Scientist: How does a nanobody grip a helical surface where large tryptophans lie among charged side chains? That is the problem posed by our target, a tetratricopeptide repeat protein from Armatimonas.

Target: MKTIRRIGVISLGIFLAIGSTATYQYVQEIQQSQVAWDWHWKAWKLQQKRHWVEAEQAWKMALRYEKPQRQGHIYLELAKIYQKQKQNQSAIDHYQKALSYDLGREQCADAHLQLGDLLNTQDSVATALPHWQEAARLTPVGMPLMAAGYMVHKEAEARLKTKNLPHRR

Starting nanobody: QVQLVESGGGLVQAGGSLRLSCAASGSISIFDYMGWYRQAPGKQRDFLAVINSGGRAHYADSVKGRFTISRDNAKNTAYLQMNSLKVEDTAVYYCAASNYYSFSPDYWGQGTQVTVSS

Modelled complex:
């Protein structure tokens, strides 16, 4: 009788604890997701207004609350900010980090274009070429793209044409 | 493979209301973000509103209080309720969506014309 009663009480306590822990984790995930969303919005607004320092700080707060697998777009936006601030090595590092994630096609193409340009300045044409090639591949002629995507294609092709054409004669 | 189709555009009198719909097809996945933009002739495409999969929305200052974005995840559809319409709201309205947790949309609709007459 007591053994059955103690087993029942222990089992109920375990169920209640497990249920309370799962509920707590679910609520925490929702709250963190909403905090990340609001920091994304704030950062994006500040960036559109060209408030680079404040936008950087807001993106870092978004990074703190965002799930790891969703952080690629934050690294991409930070890379753009560092590039605007002429912090070239930080921009390179953040473009490379962003490209380790699954980005949208046009965003991925722009990242490759910008990274190629930074690497051409900081390292060599050899390290830049694969990135310019990938930017062009991701924005093929005839694909429906935003105006920015067509500009990425045009710019990438210009780099490839200049670097691949003989200048002798 | 993914298509966004806008509907509900048309001619409306100033001070009137209009509701736009954007149905997503070719994908079963719920987009992380859906949004609305507009482009008047000779102008850049302007952001209007965005809504996440949980229903939390953000608005451009120019339309806050007049426009309401909503979504129905079961129908994979977003809506834009536009109230107190003005002649300057005349534009092509575009639905947009993203799967990559970005305010830079990956998918665009073809647009629907909204014309506000005085």
């Amino acid at each position: 009788m007591k053994t059955i009663r103690r087993i029942g009480v222990i089992s109920l306590g375990i169920f209640l604890a497990i249920g309370s822990t799962a509920t707590y984790q679910y609520v925490q995930e929702i709250q963190q997701s909403q905090v990340a969303w609001d920091w994304h919005w704030k950062a994006w607004k500040l960036q559109q207004k060209r408030h680079w320092v404040e936008a950087e700080q807001a993106w870092k707060m978004a990074l703190r609350y965002e799930k790891p697998q969703r952080q690629g777009h934050i690294y991409l936006e930070l890379a753009k900010i560092y590039q605007k601030q002429k912090q070239n090595q930080s921009a390179i590092d953040h473009y490379q980090k962003a490209l380790s994630y699954d980005l949208g096609r046009e965003q991925c193409a722009d990242a490759h274009l910008q990274l190629g340009d930074l690497l051409n300045t900081q390292d060599s044409v050899a390290t830049a070429l694969p990135h310019w090639q990938e930017a062009a591949r991701l924005t093929p002629v005839g694909m429906p793209l935003m105006a920015a995507g067509y500009m990425v294609h045009k710019e990438a092709e210009a780099r490839l044409k200049t670097k691949n054409l003989p200048h002798r004669r | 493979q993914v298509q966004l189709v806008e509907s509900g555009g048309g001619l409306v009198q100033a001070g009137g209301s209009l509701r736009l719909s954007c149905a997503a097809s070719g994908s079963i996945s719920i987009f992380d973000y859906m949004g609305w933009y507009r482009q008047a002739p000779g102008k850049q495409r302007d952001f209007l509103a965005v809504i996440n999969s949980g229903g939390r929305a953000h608005y451009a200052d120019s339309v806050k209080g007049r426009f309401t974005i909503s979504r129905d995840n079961a129908k994979n559809t977003a809506y834009l309720q536009m109230n107190s319409l003005k002649v300057e709201d005349t534009a092509v309205y575009y639905c947009a969506a993203s799967n990559y947790y970005s305010f830079s949309p990956d998918y665009w609709g073809q647009g629907t014309q909204v014309t506000v007459s005085s």

Colleague: It must fit the rings while accommodating the charges. All structures and outcomes here are computed, with no experimental check. Numbering runs sequentially along each chain, not by an antibody scheme.

Scientist: The first mutant combines Y33W, R56I, H58N and D106P. What do the original residues touch?

Colleague: Y33, R56 and H58 lie against target W37. R56 forms a salt bridge with target D38, H58 hydrogen-bonds to W37 and D38 and contacts W41, and D106 grazes target G104 and R105. The mutant underperforms in silico. The pose shifts and both links to D38 vanish, a possible cause, though no swap is isolated.

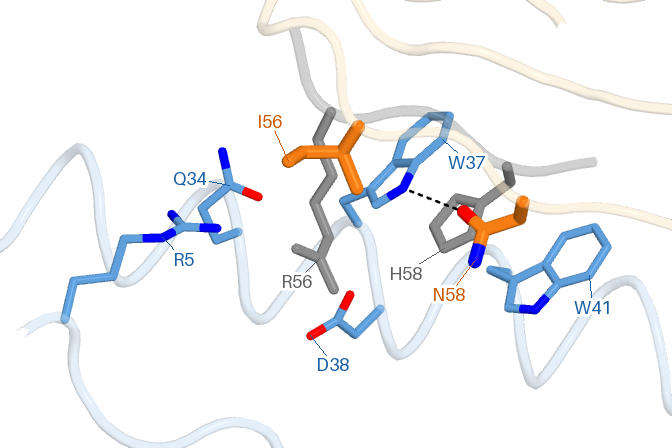
H58N and R56I near target W37, D38 and W41, with old side chains gray, new ones orange and target residues blue. Only one of the repeated predictions is pictured each time, with dashes for its possible hydrogen bonds; some don't hold up in repeat predictions, and the text doesn't count them.

Scientist: What about Y59G, where the CDR2 tyrosine only brushes target W41?

Colleague: Predicted affinity holds steady. Glycine brushes W41 too, so the ring seems dispensable. We keep the starting design.

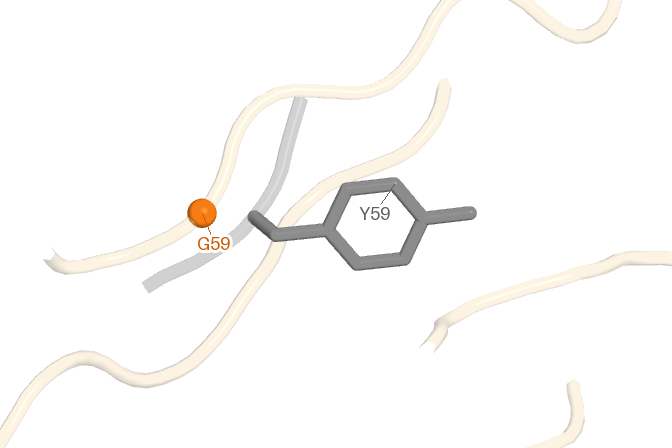
Y59G, with no target residue near enough to draw.

Scientist: And N52V? That CDR2 asparagine rests on target W37.

Colleague: It is predicted to impair binding. Valine still meets W37, and binder Y100 gains contact with target R70, so the contacts don't explain the decline.

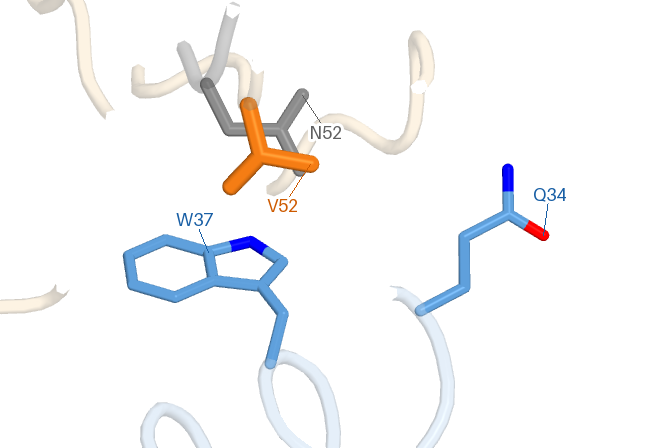
N52V beside target Q34 and W37.

Scientist: Take V50F, N52F, R56H and F103V together. All four originals touch target W37, R56 pairs with D38, and F103 in CDR3 also reaches target H40, W41 and W44.

Colleague: Predicted affinity falls sharply, and no reliable pose emerges. Added rings may crowd W37 while valine leaves a gap in the aromatic cluster, but those effects can't be separated.

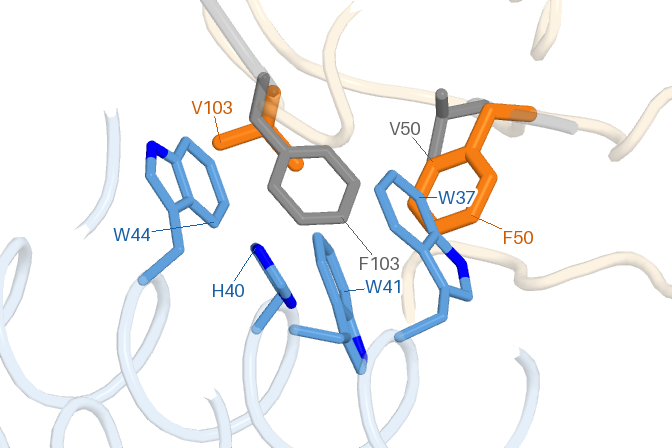
F103V and V50F with target W37, H40, W41 and W44.

Scientist: How about N52S, Y59N, Y101I and F103Y? N52 meets target W37, Y59 skims W41, Y101 leans on target R70, and F103 occupies that cluster.

Colleague: This mutant underperforms badly in silico, leaving its placement uncertain. Tyrosine's hydroxyl might be awkward among the target's rings, although the other swaps could equally be responsible.

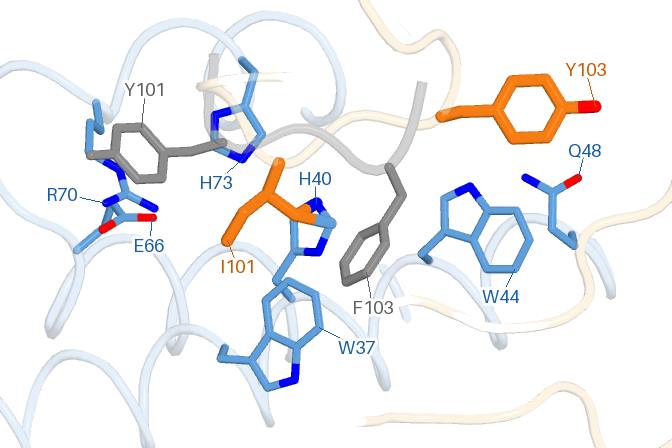
Y101I and F103Y with target residues including W37, H40, W44 and R70.

Scientist: Consider N52D, Y100L, Y101L and S102A. Besides the N52 and Y101 contacts, Y100 lies across target H73, D102, L103 and G104, and S102 hydrogen-bonds to target Q107.

Colleague: Predicted affinity falls. L101 reaches target H73 and Q107 and A102 meets W37, but D52 and L100 make only glancing contact. The hydrogen bonds from binder position 102 to Q107 and from H58 to D38 disappear. Together, these losses may outweigh the gains.

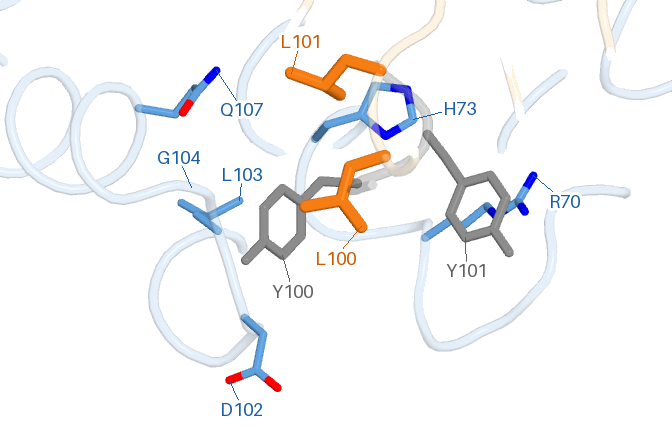
Y100L and Y101L near target R70, H73, D102, L103, G104 and Q107.

Scientist: What does I51P do? This CDR2 isoleucine has no lasting contact with the target.

Colleague: It is predicted to impair binding severely, with no dependable pose. Proline restricts the backbone and removes an amide hydrogen, so it may distort the strand carrying binder V50 and N52.

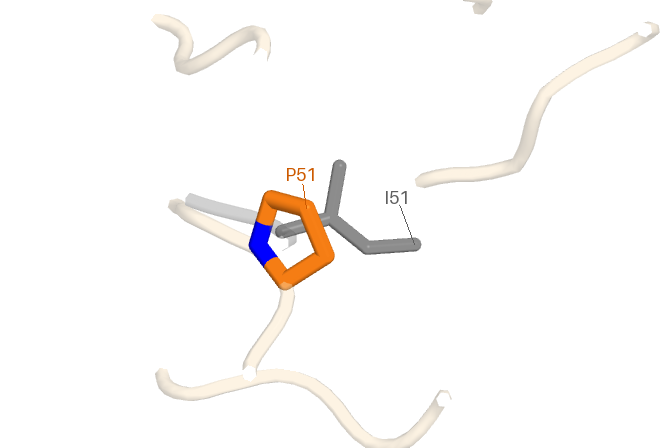
I51P, with no target residue within drawing range.

Scientist: Suppose we combine Y33F, H58Y, Y100N and S102T. Y33 and H58 flank target W37, H58 bonds to it and D38, Y100 covers the target loop around L103, and S102 bonds to Q107.

Colleague: It performs about like the start in silico and isn't kept. F33 and Y58 preserve ring contacts, Y58 bonds to D38, and binder R56 gains a hydrogen bond to target Q34. That may offset N100 and T102 largely letting go.

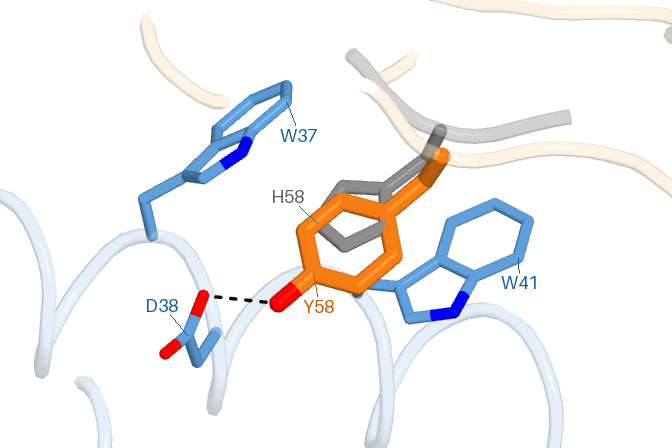
H58Y with target W37, D38 and W41.

Scientist: What if N52L replaces the asparagine against target W37?

Colleague: The mutant underperforms in silico, and its pose is too uncertain to read. As with valine, a hydrocarbon side chain may be a poor substitute for the compact polar amide.

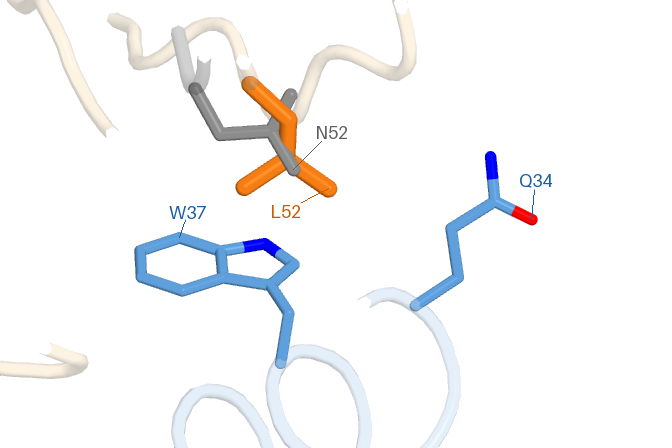
N52L near target Q34 and W37.

Scientist: Then I51A, N52H, S102D and D106W? I51 makes no stable contact, N52 touches target W37, S102 bonds to Q107, and D106 skims the target loop.

Colleague: Predicted affinity falls steeply, without a trustworthy pose. An aspartate near target E77 could be repelled, and trimming I51 could loosen the nanobody's own packing. Both are conjectures.

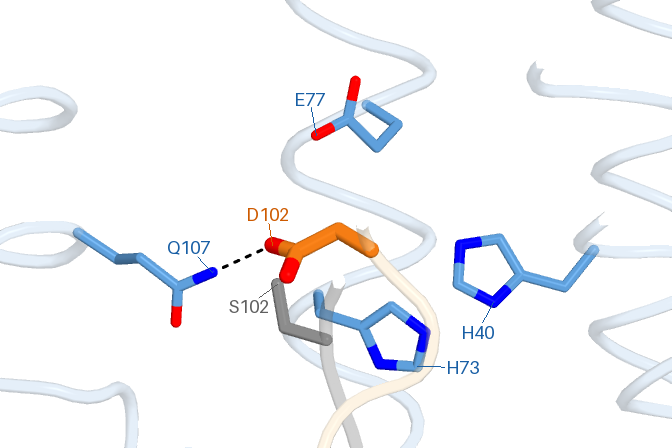
S102D with target H40, H73, E77 and Q107.

Scientist: How do Y33R, N52D, Y101F and S102Y fare? The originals contact target W37, W37 again, R70 and Q107, respectively.

Colleague: Predicted binding is essentially unchanged, so the start stays. F101 settles against target H40, W59, H73 and E77. That may compensate for R33 approaching the like-charged R70, D52 easing off W37 and Y102 losing Q107. Evidently asparagine at 52 can be replaced in some combinations.

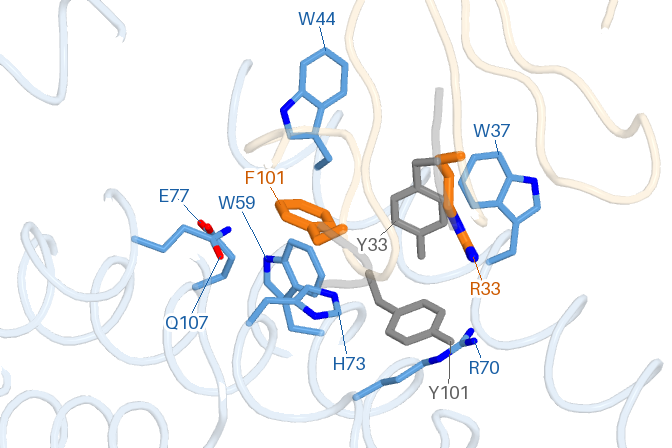
Y101F and Y33R with target residues including W37, W59, R70, H73 and E77.

Scientist: And N52I alone, at that same spot on target W37?

Colleague: Predicted affinity falls, although isoleucine touches both Q34 and W37. Valine, leucine and isoleucine all suggest that hydrophobicity is no advantage here, even beside a tryptophan.

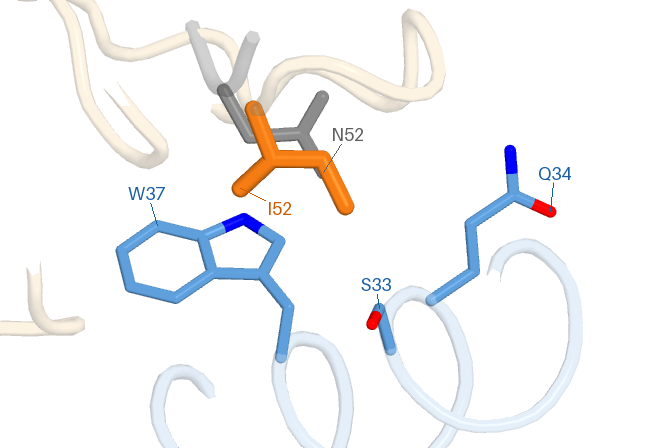
N52I with target S33, Q34 and W37.

Scientist: What about N52A, R56Y, S102N and S104D? N52 and R56 contact target W37, R56 pairs with D38, S102 bonds to Q107, and S104 grazes target E77 and Q107.

Colleague: They are predicted to impair binding greatly, and no convincing pose forms. Placing binder D104 near E77 could cause repulsion, though the CDR2 swaps may contribute.

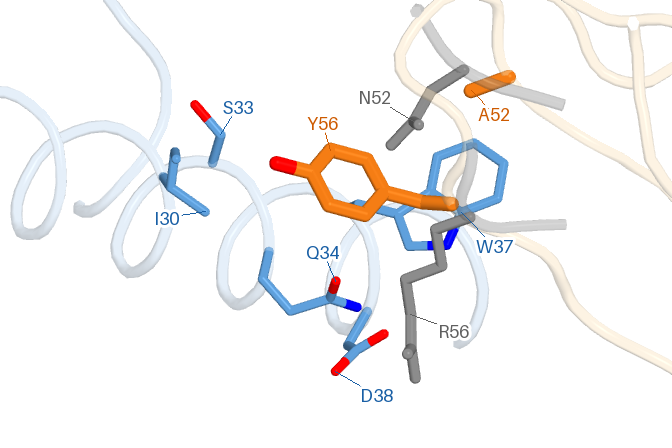
R56Y and N52A near target I30, S33, Q34, W37 and D38.

Scientist: Take R56T by itself, replacing the arginine that lies on target W37 and pairs with D38.

Colleague: Predicted affinity barely moves, and the swap isn't adopted. Threonine contacts W37 and hydrogen-bonds to target Q34, apparently making up for the salt bridge. Exposed ion pairs often add little because water competes for both charges.

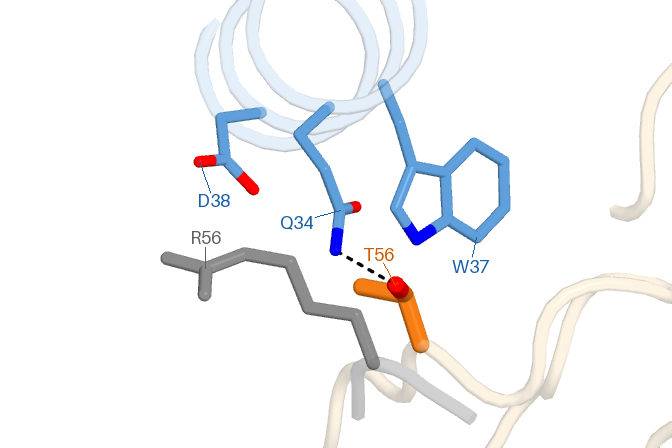
R56T with target Q34, W37 and D38.

Scientist: Now N52G, F103T, S104G and D106N. N52 meets target W37, F103 sits among the target's rings, and S104 and D106 touch only lightly.

Colleague: In silico it underperforms by a wide margin, with no credible pose. Threonine offers far less surface than phenylalanine, and glycines may loosen the loops, but the blame can't be assigned.

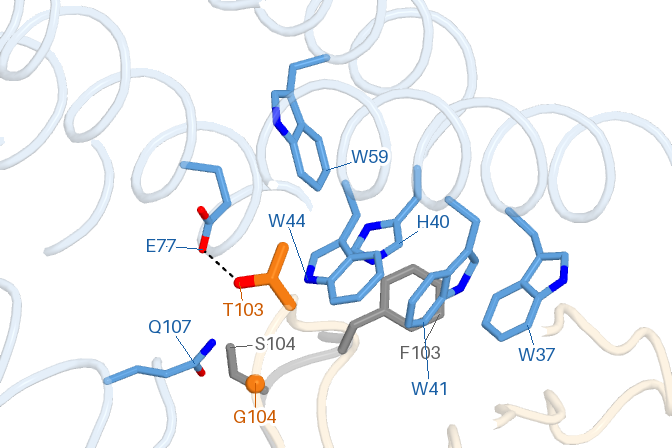
F103T and S104G with target residues including W37, H40, W41, W44 and E77.

Scientist: What happens with G54W, N99D, S102G and S104R? G54 and N99 have no persistent contacts, S102 bonds to target Q107, and S104 skims E77 and Q107.

Colleague: This mutant outperforms the start in silico and becomes the best design so far. R104 forms a salt bridge with target E77 and a backbone hydrogen bond to Q107, despite lying against the positive K80. W54 reaches target Y26 and I30, while D99 and G102 just brush R70 and W37. Binder Y100 gains a hydrogen bond to target D102 and Y101 meets W59 and E77, though H58 loses its bond to W37. Charge pairing and broader coverage plausibly help, but the credit belongs to the set.

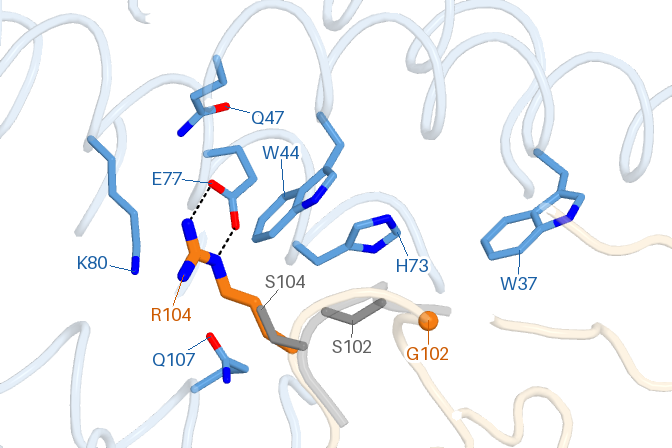
S104R and S102G with target residues including W37, E77, K80 and Q107.

Scientist: On that design, what about R56S? The arginine there touches target Q34, W37 and D38, with a backbone hydrogen bond to W37 and the D38 salt bridge.

Colleague: It is predicted to improve binding further and is kept. Serine retains the backbone bond and adds hydrogen bonds to Q34 and W37. Binder H58 regains its bond to W37, and W54 moves from target I30 toward S33 and Q34, while binder D61 loses a salt bridge to target K45. A small hydroxyl side chain may let CDR2 settle better, although threonine merely broke even in the starting background.

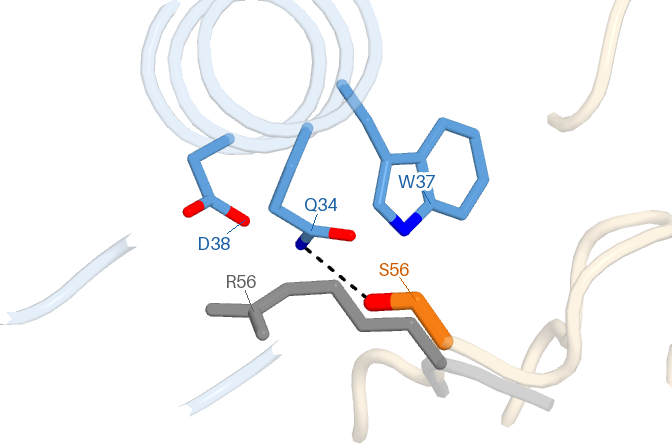
R56S with target Q34, W37 and D38.

Scientist: Which design is best overall?

Colleague: The one carrying G54W, R56S, N99D, S102G and S104R. Its predicted affinity rises far above the start's, and its modelled interface is confident.

Final nanobody: QVQLVESGGGLVQAGGSLRLSCAASGSISIFDYMGWYRQAPGKQRDFLAVINSWGSAHYADSVKGRFTISRDNAKNTAYLQMNSLKVEDTAVYYCAASDYYGFRPDYWGQGTQVTVSS

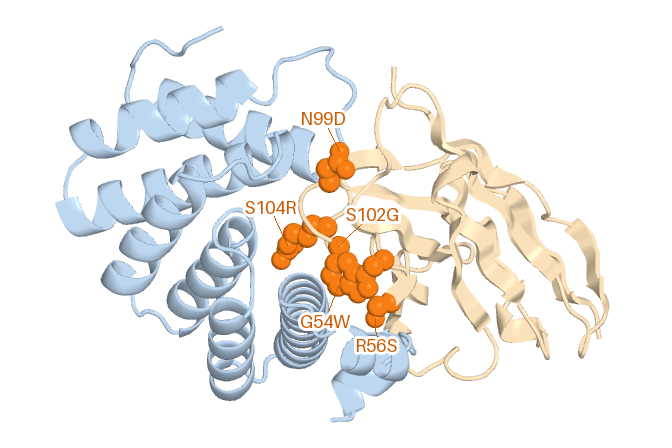
The final complex, with the target pale blue, the binder pale orange and changed side chains as orange spheres.

Scientist: So what does this target want from a binder?

Colleague: The predictions favor covering target W37, W41 and W44 with binder Y33, F47, V50, H58 and F103. Every mutant replacing F103 fares far worse, though always with other swaps present. Compact polar residues suit CDR2, with asparagine at 52 and serine at 56, while position 58 takes a ring that can hydrogen-bond to target D38.

Around that core, the favored design puts tryptophan at 54 by target S33 and Q34, aromatics at 100 and 101 against the target's L103 loop and W59, and arginine at 104 opposite E77. Binder D32 pairs with target R70, and W108 rests on M146. The predictions argue against proline at 51, branched hydrocarbon side chains at 52 and, more tentatively, acidic residues facing E77.